The target is a bacterial EfeO-type cupredoxin-like domain-containing protein: MRPATLWGLFFAGLLTLPAYGVEETTVQLVARDGKFFPAELIVPQGRKIRIEIRNEGKDPVEFESMELRKEKVLAPDSKSVVVIVPQQPGSYKFFDDFHPKTGQGVLVVK

The starting nanobody, numbered sequentially like the target, is: QVQLVETGGGLVQPGGSLRLSCTASGFTSSKDLEYWVRQAPGKGLEWLSGITKDNIPLSYARSVKGRFTISRDNAKNTLYLQMNSLQPDDTAVYFCVKLTKDPYEDEAYEYWGQGTQVTVSS

Backbone model:
């Protein structure tokens, strides 16, 4: 019997290539007054998503999404970045858990 | 039942160092942000720096960056502020603050210590 290991290696190389080097889309997000601006971020499917976040307020804020599995705390008057791998089309909620009544938003992937 | 107690303030000469401590008790394991603020005579509150429960420091206020270091000892449930190269402008009451969010609540809560006086004078 010929060893079957050579055929298995070829299939793994074709089907398991990650989406590394996928194009990136950048969006801006501002937190102030216990709110996010804009409250809706619209991005294309199939791209990495770079969210550049500024906290323009005097209090700490948080970017948190259960669905995107992201959590980032920002000091007052600071900036940060959240990078999200490509997502299926849909709406992905995010919120500021330190301002939960007002600090809400959605990432819309089309 | 929840309590924050600051210690380590006092009188120090310019160029000196102090380490402030803030011991927390009565808190459950929840989403927390701990931070230091100060209030100089006749001025408003100034947010200095914060740290997550995973010991990740946030940005420092520009007035203290490079001189102050925030840290946390999880075993002692104690927040620290190491203050080096102290100057007269650092004279203030220093407060530790714990911002908590219970996942079942719609509000975040701030808990404040009573403050500790730091005086930098010749």
């Amino acid at each position: 019997m010929r060893p079957a290991t050579l055929w298995g290696l070829f299939f793994a190389g074709l089907l398991t290539l990650p989406a590394y080097g996928v194009e990136e889309t950048t969006v801006q997000l501002v937190a102030r007054d216990g709110k996010f601006f804009p409250a809706e971020l619209i991005v294309p499917q199939g791209r990495k998503i770079r969210i550049e976040i500024r906290n323009e307020g005097k209090d700490p804020v948080e970017f948190e999404s259960m669905e995107l599995r992201k959590e980032k705390v920002l000091a007052p008057d600071s900036k940060s970045v959240v990078v999200i791998v490509p997502q299926q089309p849909g709406s992905y909620k995010f919120f500021d858990d330190f301002h939960p009544k007002t600090g809400q938003g959605v990432l819309v992937v089309k | 039942q929840v309590q924050l107690v600051e210690t380590g303030g006092g009188l120090v000469q310019p160029g000196g160092s102090l380490r402030l401590s803030c011991t927390a008790s009565g808190f459950t394991s929840s989403k927390d942000l701990e931070y230091w603020v100060r209030q100089a005579p006749g001025k408003g509150l100034e947010w200095l720096s914060g740290i997550t429960k995973d010991n990740i420091p946030l940005s420092y206020a520009r007035s203290v960056k490079g001189r102050f270091t925030i840290s946390r000892d999880n075993a002692k449930n104690t927040l620290y502020l190491q203050m080096n190269s102290l100057q007269p402008d650092d004279t203030a009451v220093y407060f530790c603050v714990k911002l908590t969010k219970d996942p079942y609540e719609d509000e975040a809560y701030e808990y404040w210590g009573q403050g500790t006086q730091v005086t930098v004078s010749s």

All structures and effects described here come from computational prediction of the complex, not from measurement.

What happens when the nanobody's CDR3 takes the substitutions L99Y/E107Y? This candidate is predicted to bind far worse, so the starting design remains the parent. Binder L99 rests against target F98, and binder E107 forms a salt bridge with target K101. Tyrosines may crowd the first site and cannot supply the charge at the second, but the model finds no reliable binding position to show this.

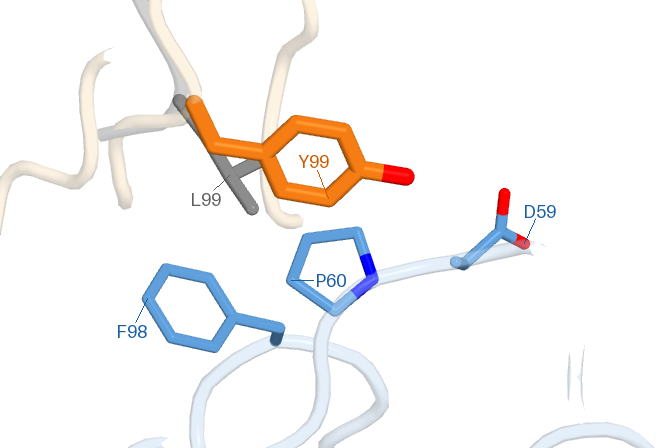
L99Y near target D59, P60 and F98, with the old side chain gray, the new one orange and target residues blue. Each close-up shows one of several predicted models, with close polar atoms joined by dashes; some don't hold up in repeat predictions, and the text doesn't count them.

How does Y35I/E107W fare? It too is predicted to bind far worse, and its placement is uncertain. In the parent, Y35 of CDR1 lies against target P60. Isoleucine removes an aromatic face suited to proline, while tryptophan gives up the charge pairing with target K101. Either loss could matter.

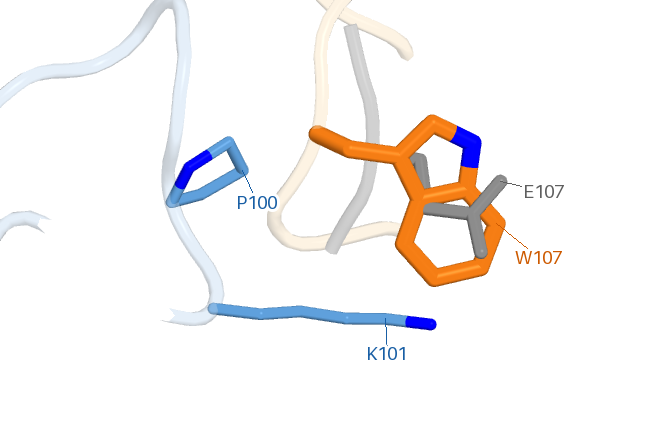
E107W, overlaid on the parent's pose, near target P100 and K101.

What about Y35F/E110H? Predicted binding is better, and this candidate becomes the parent. F35 keeps the contact with target P60. In CDR3, E110 had no lasting partner, whereas H110 hydrogen-bonds to target D59, plausibly also easing repulsion between two acids. Framework W47 now reaches target P60, and CDR3's D106 meets target P100. The two substitutions' shares cannot be separated.

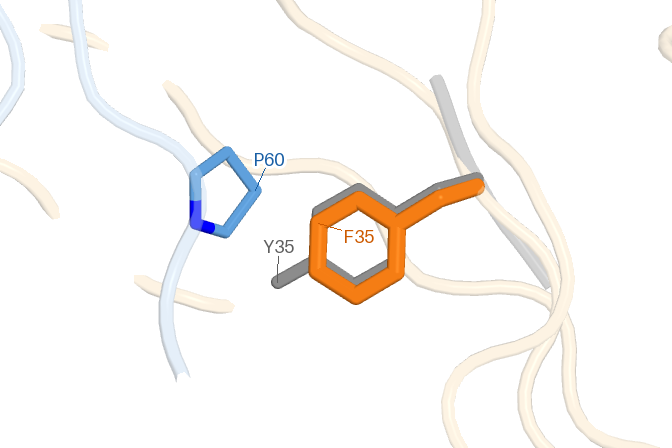
Y35F beside target P60.

What does L33I/F35V do in CDR1? The candidate is predicted to bind far worse, with no dependable docking. The parent's L33 nestles among target P60, V73 and F98, and F35 also covers that proline. Both replacements are hydrophobic but branch close to the backbone, suggesting that this patch needs shape and reach as well as greasiness.

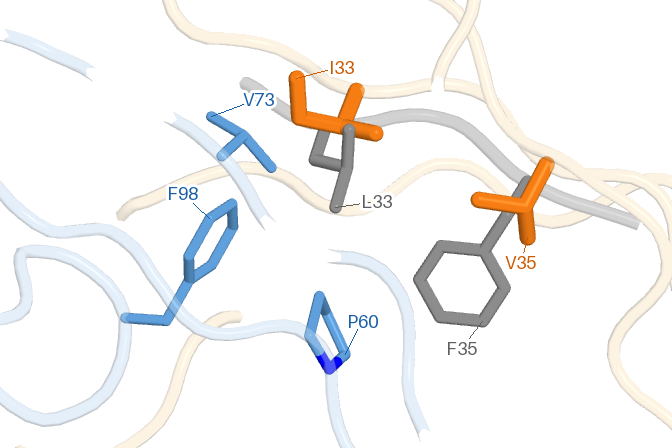
L33I/F35V with target P60, V73 and F98.

How does D32Y/K101R compare with the parent? It is predicted to bind better, and both substitutions are carried forward. In CDR3, R101 retains lysine's salt bridge to target D97 and contact with target P100, adding a hydrogen bond to the backbone of target D97 and packing against target D97 and F98. Arginine's broad, donor-rich tip suits that role. CDR1 position 32 only grazes target F98 either way, though shedding an acid near an acidic surface may help. Binder D106 loses its packing with target P100.

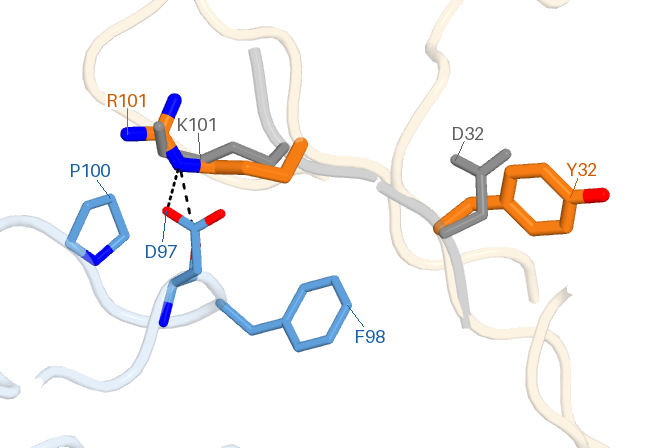
D32Y/K101R with target D97, F98 and P100.

Does R101K/D106L change anything? Predicted binding is about the same, and the parent stays. Lysine loses the backbone hydrogen bond but keeps the salt bridge to target D97, while position 106 merely brushes target P100 and K101 before and after. The extra hydrogen bond therefore seems dispensable here.

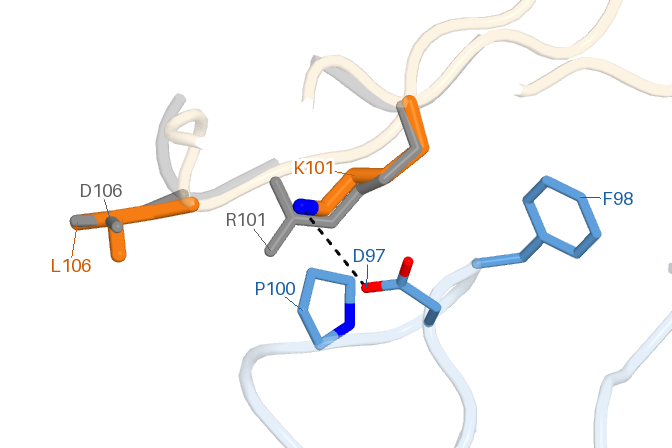
R101K/D106L with target D97, F98 and P100.

What follows from K31I/S59I? Binding is predicted to be far worse, and no trustworthy complex emerges. K31 in CDR1 forms salt bridges with target E62, E64, E71 and D97, an acidic cluster that isoleucine cannot balance. S59 in CDR2 only skims target A75 and S78, so the missing lysine is the likelier cause.

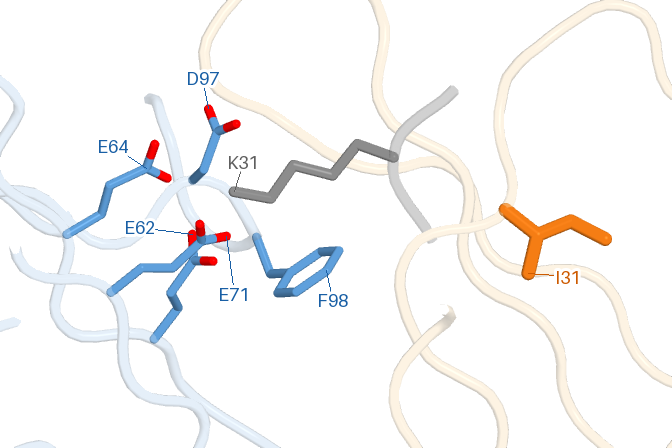
K31I, overlaid on the parent's pose, with target E62, E64, E71, D97 and F98.

Where does F35Y/Y104E leave the design? Its predicted binding is essentially unchanged, and the parent is kept. Either ring at 35 packs against target P60, and CDR3 position 104 has no persistent partner in either form. The contact of W47 with target P60 and the bond from H110 to target D59 both disappear, at no evident net cost.

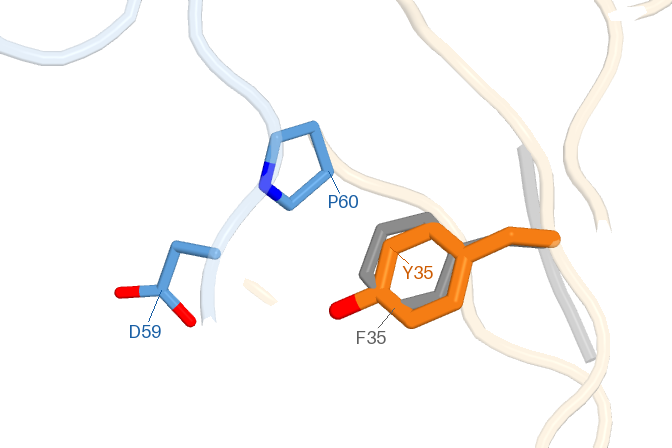
F35Y near target D59 and P60.

What does T100V do by itself? This candidate is predicted to bind better and takes over as parent. Neither threonine nor valine at this CDR3 position makes steady contact with the target, although D106 regains its packing against target P100. Valine may favor a useful loop shape, but direct contacts do not explain the gain.

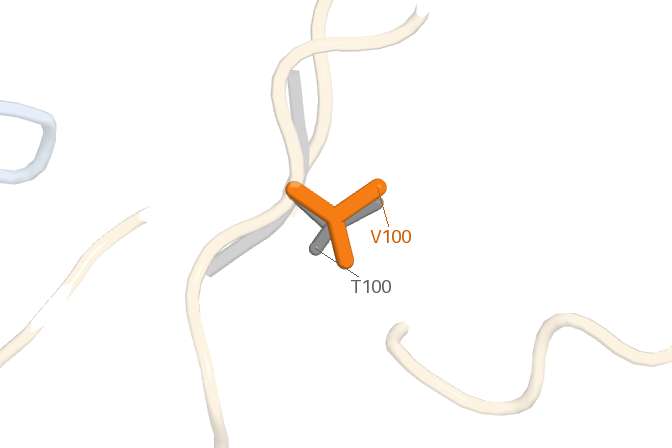
T100V, with no target residue close enough to be drawn.

How does R101L/H110F turn out? The prediction is far worse binding. L101 still touches target D97 and F110 touches target D59, but the salt bridge and hydrogen bonds to those acids are gone, as are the contacts from 101 to target P100 and from K31 to target F98. Covering carboxylates with nonpolar groups probably displaces water without offering a substitute.

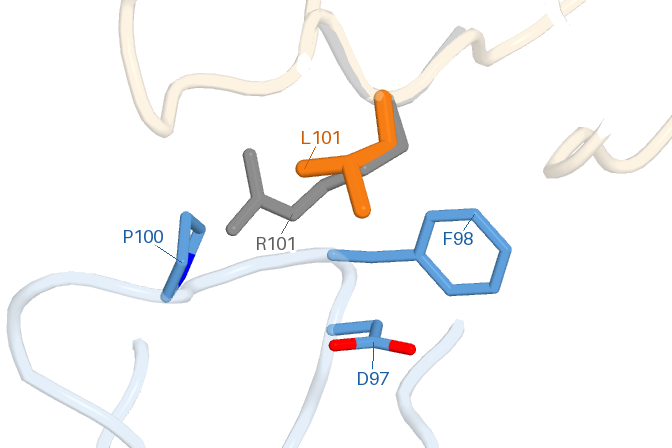
R101L with target D97, F98 and P100.

What is the effect of L99F/D106G? It is predicted to bind far worse. Leucine met only target F98, whereas phenylalanine also reaches target D59 and P60, so more contact need not mean a better fit. The ring may crowd the site, while glycine largely lets go of target P100 and may loosen CDR3.

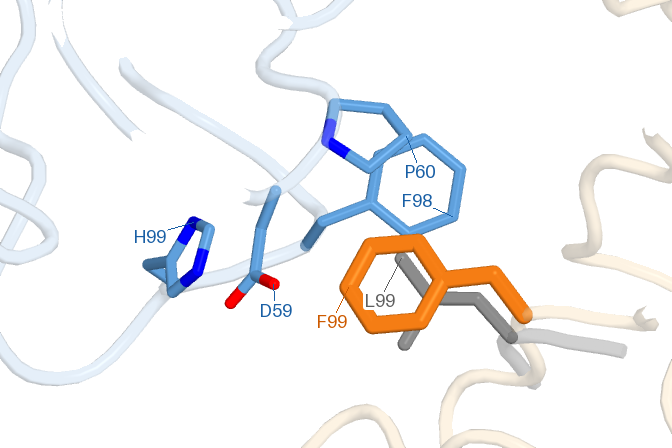
L99F with target D59, P60, F98 and H99.

And L33P/D106E? Far worse binding is expected, with no settled arrangement on the target. Proline lacks leucine's reach toward target P60, V73 and F98 and may distort CDR1. Lengthening the acid at 106, beside target P100, looks milder, though it is not tested alone.

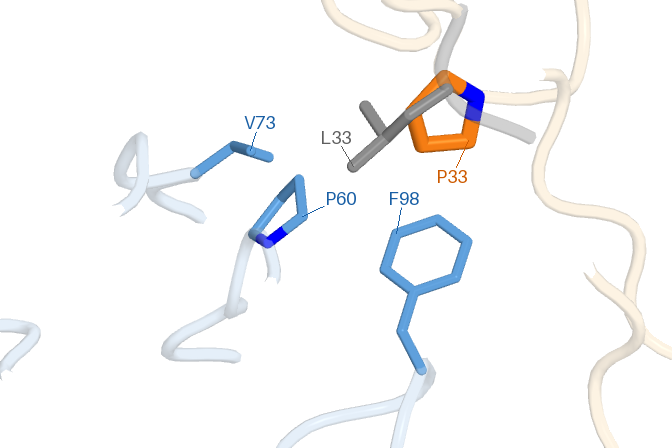
L33P, overlaid on the parent's pose, with target P60, V73 and F98.

What comes of P103E/H110R? The candidate is predicted to bind worse. R110 turns the hydrogen bond with target D59 into a salt bridge, yet D106 slips off target P100. Position 103 has no stable target contact either way, but removing its proline could relax CDR3. A new salt bridge does not guarantee a net gain.

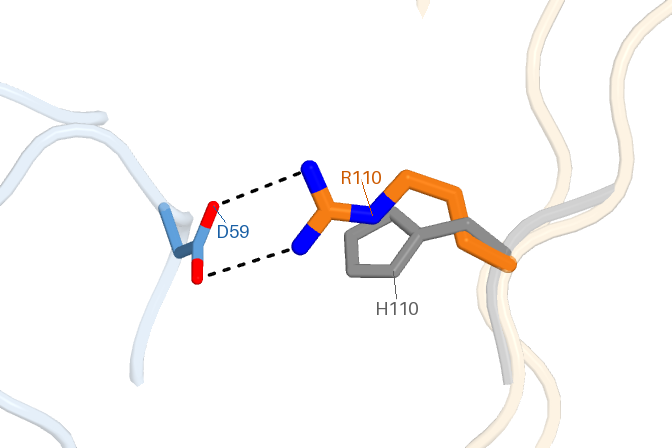
H110R beside target D59.

How does the design respond to K31M/E107Q? Modelled binding becomes far worse. Methionine resembles lysine in shape and still touches target D97, but forms no salt bridges with the acidic cluster. Glutamine likewise loses the bridge to target K101, and binder R101 loses its packing against target D97. With sizes roughly preserved, the missing charges are the probable explanation.

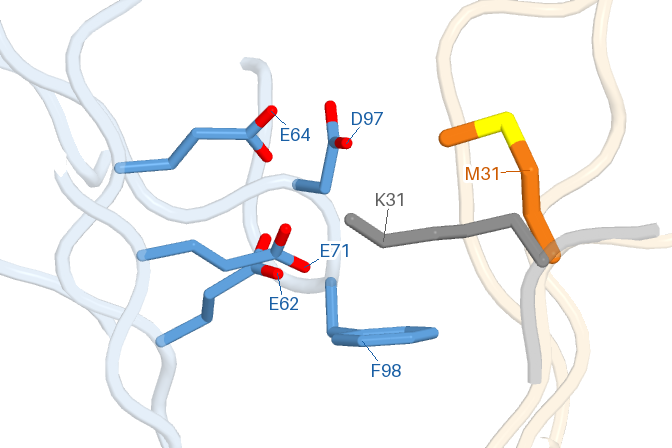
K31M with target E62, E64, E71, D97 and F98.

What difference does A108V make in CDR3? It is predicted to bind worse. Alanine sits against target F98, and valine additionally reaches target P100. However, E107 loses its packing with target K101, and H110 its hydrogen bond to target D59. The added bulk seems to nudge neighboring residues out of place.

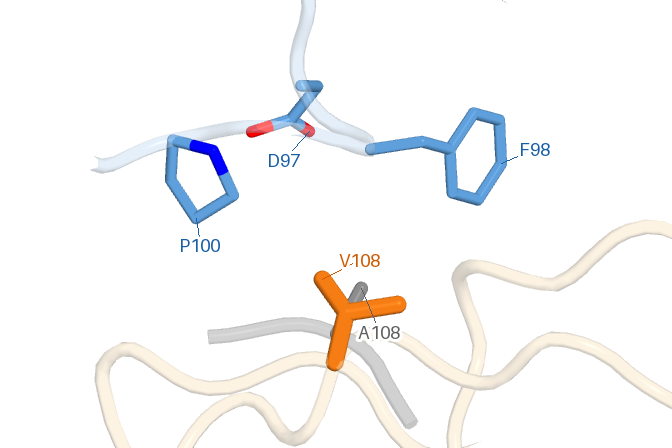
A108V with target D97, F98 and P100.

What if CDR1 carries Y32F/L33N? Predicted binding is far worse, and the model cannot place the nanobody with confidence. Y32 has only a glancing contact with target F98, so its hydroxyl probably matters little. The stronger suspect is polar asparagine, a poor match for the hydrophobic patch that L33 fills.

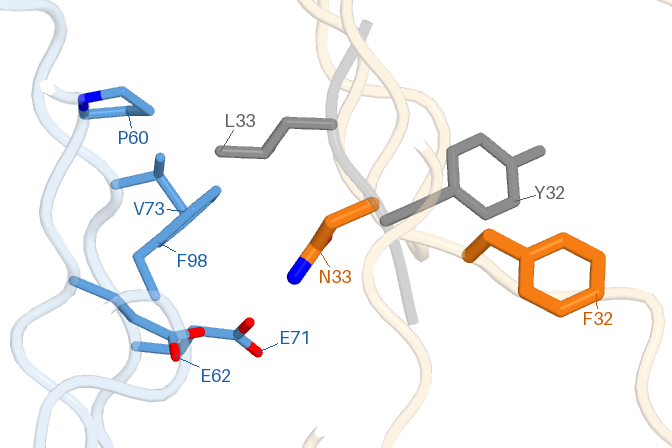
Y32F/L33N with target P60, E62, E71, V73 and F98.

How does F35Y/D106G perform? This pair is predicted to bind worse. Y35 still lies against target P60, while G106 keeps only faint contact with target P100 and K101. Because F35Y was tolerated alongside Y104E, and D106G also appeared in the unfavorable pair with L99F, suspicion falls on glycine, though no candidate isolates it.

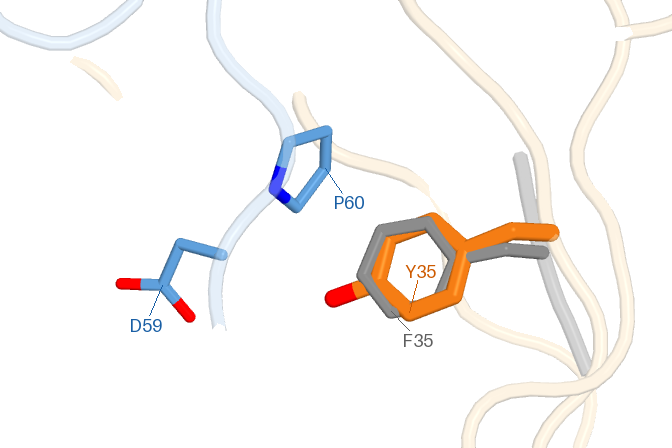
F35Y with target D59 and P60.

What results from R101K/D106Y? Worse binding is predicted. Lysine keeps the salt bridge to target D97 but not the backbone hydrogen bond, while tyrosine extends the packing at 106 from target P100 to target K101 as well. R101K was neutral alongside D106L in an earlier parent, so the bulky ring or the changed loop context may be responsible.

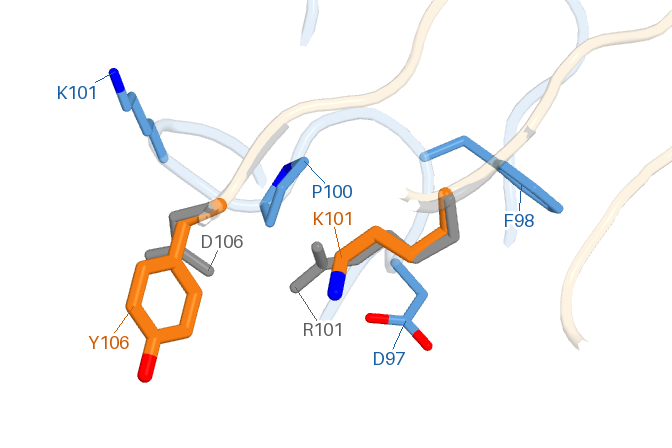
R101K/D106Y with target D97, F98, P100 and K101.

What does L33D do on its own? It is predicted to bind far worse, with no credible docked position. Aspartate replaces leucine's packing against target P60, V73 and F98 with a short, charged side chain near an already acidic surface. This single substitution strengthens the case against the earlier changes at 33.

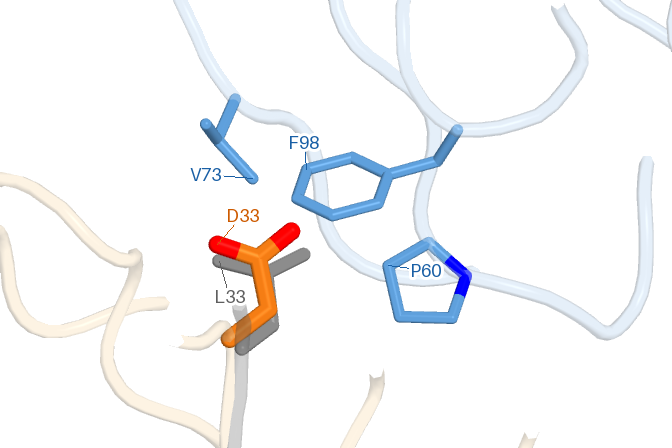
L33D, overlaid on the parent's pose, with target P60, V73 and F98.

The best design carries D32Y/Y35F/T100V/K101R/E110H and is predicted to bind far better than the start: QVQLVETGGGLVQPGGSLRLSCTASGFTSSKYLEFWVRQAPGKGLEWLSGITKDNIPLSYARSVKGRFTISRDNAKNTLYLQMNSLQPDDTAVYFCVKLVRDPYEDEAYHYWGQGTQVTVSS

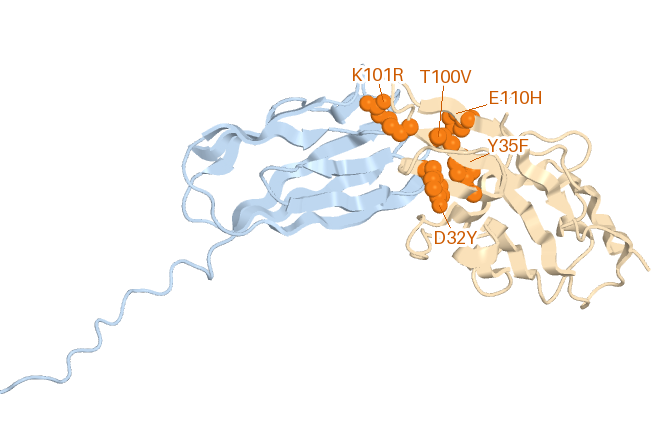
The final complex, with the target pale blue, the binder pale orange and side chains that differ from the start as orange spheres.

The predictions favor a closely fitted hydrophobic center flanked by complementary charges. On the binder, that means leucine at 33 against target P60, V73 and F98, an aromatic ring at 35 over target P60, and leucine at 99 with a small alanine at 108 against target F98. Binder W47 and L58 extend this surface but were never varied.

Around the center, they favor lysine at 31 for target E62, E64, E71 and D97, arginine or lysine at 101 for target D97, glutamate at 107 for target K101, and histidine at 110 for target D59. Valine at 100 helps without steady target contact. They disfavor stripping these charges, putting polar residues or proline at 33, adding bulk at 99 or 108, and probably glycine at 106. Most of these preferences are inferred from paired substitutions, with only T100V, A108V and L33D tested alone.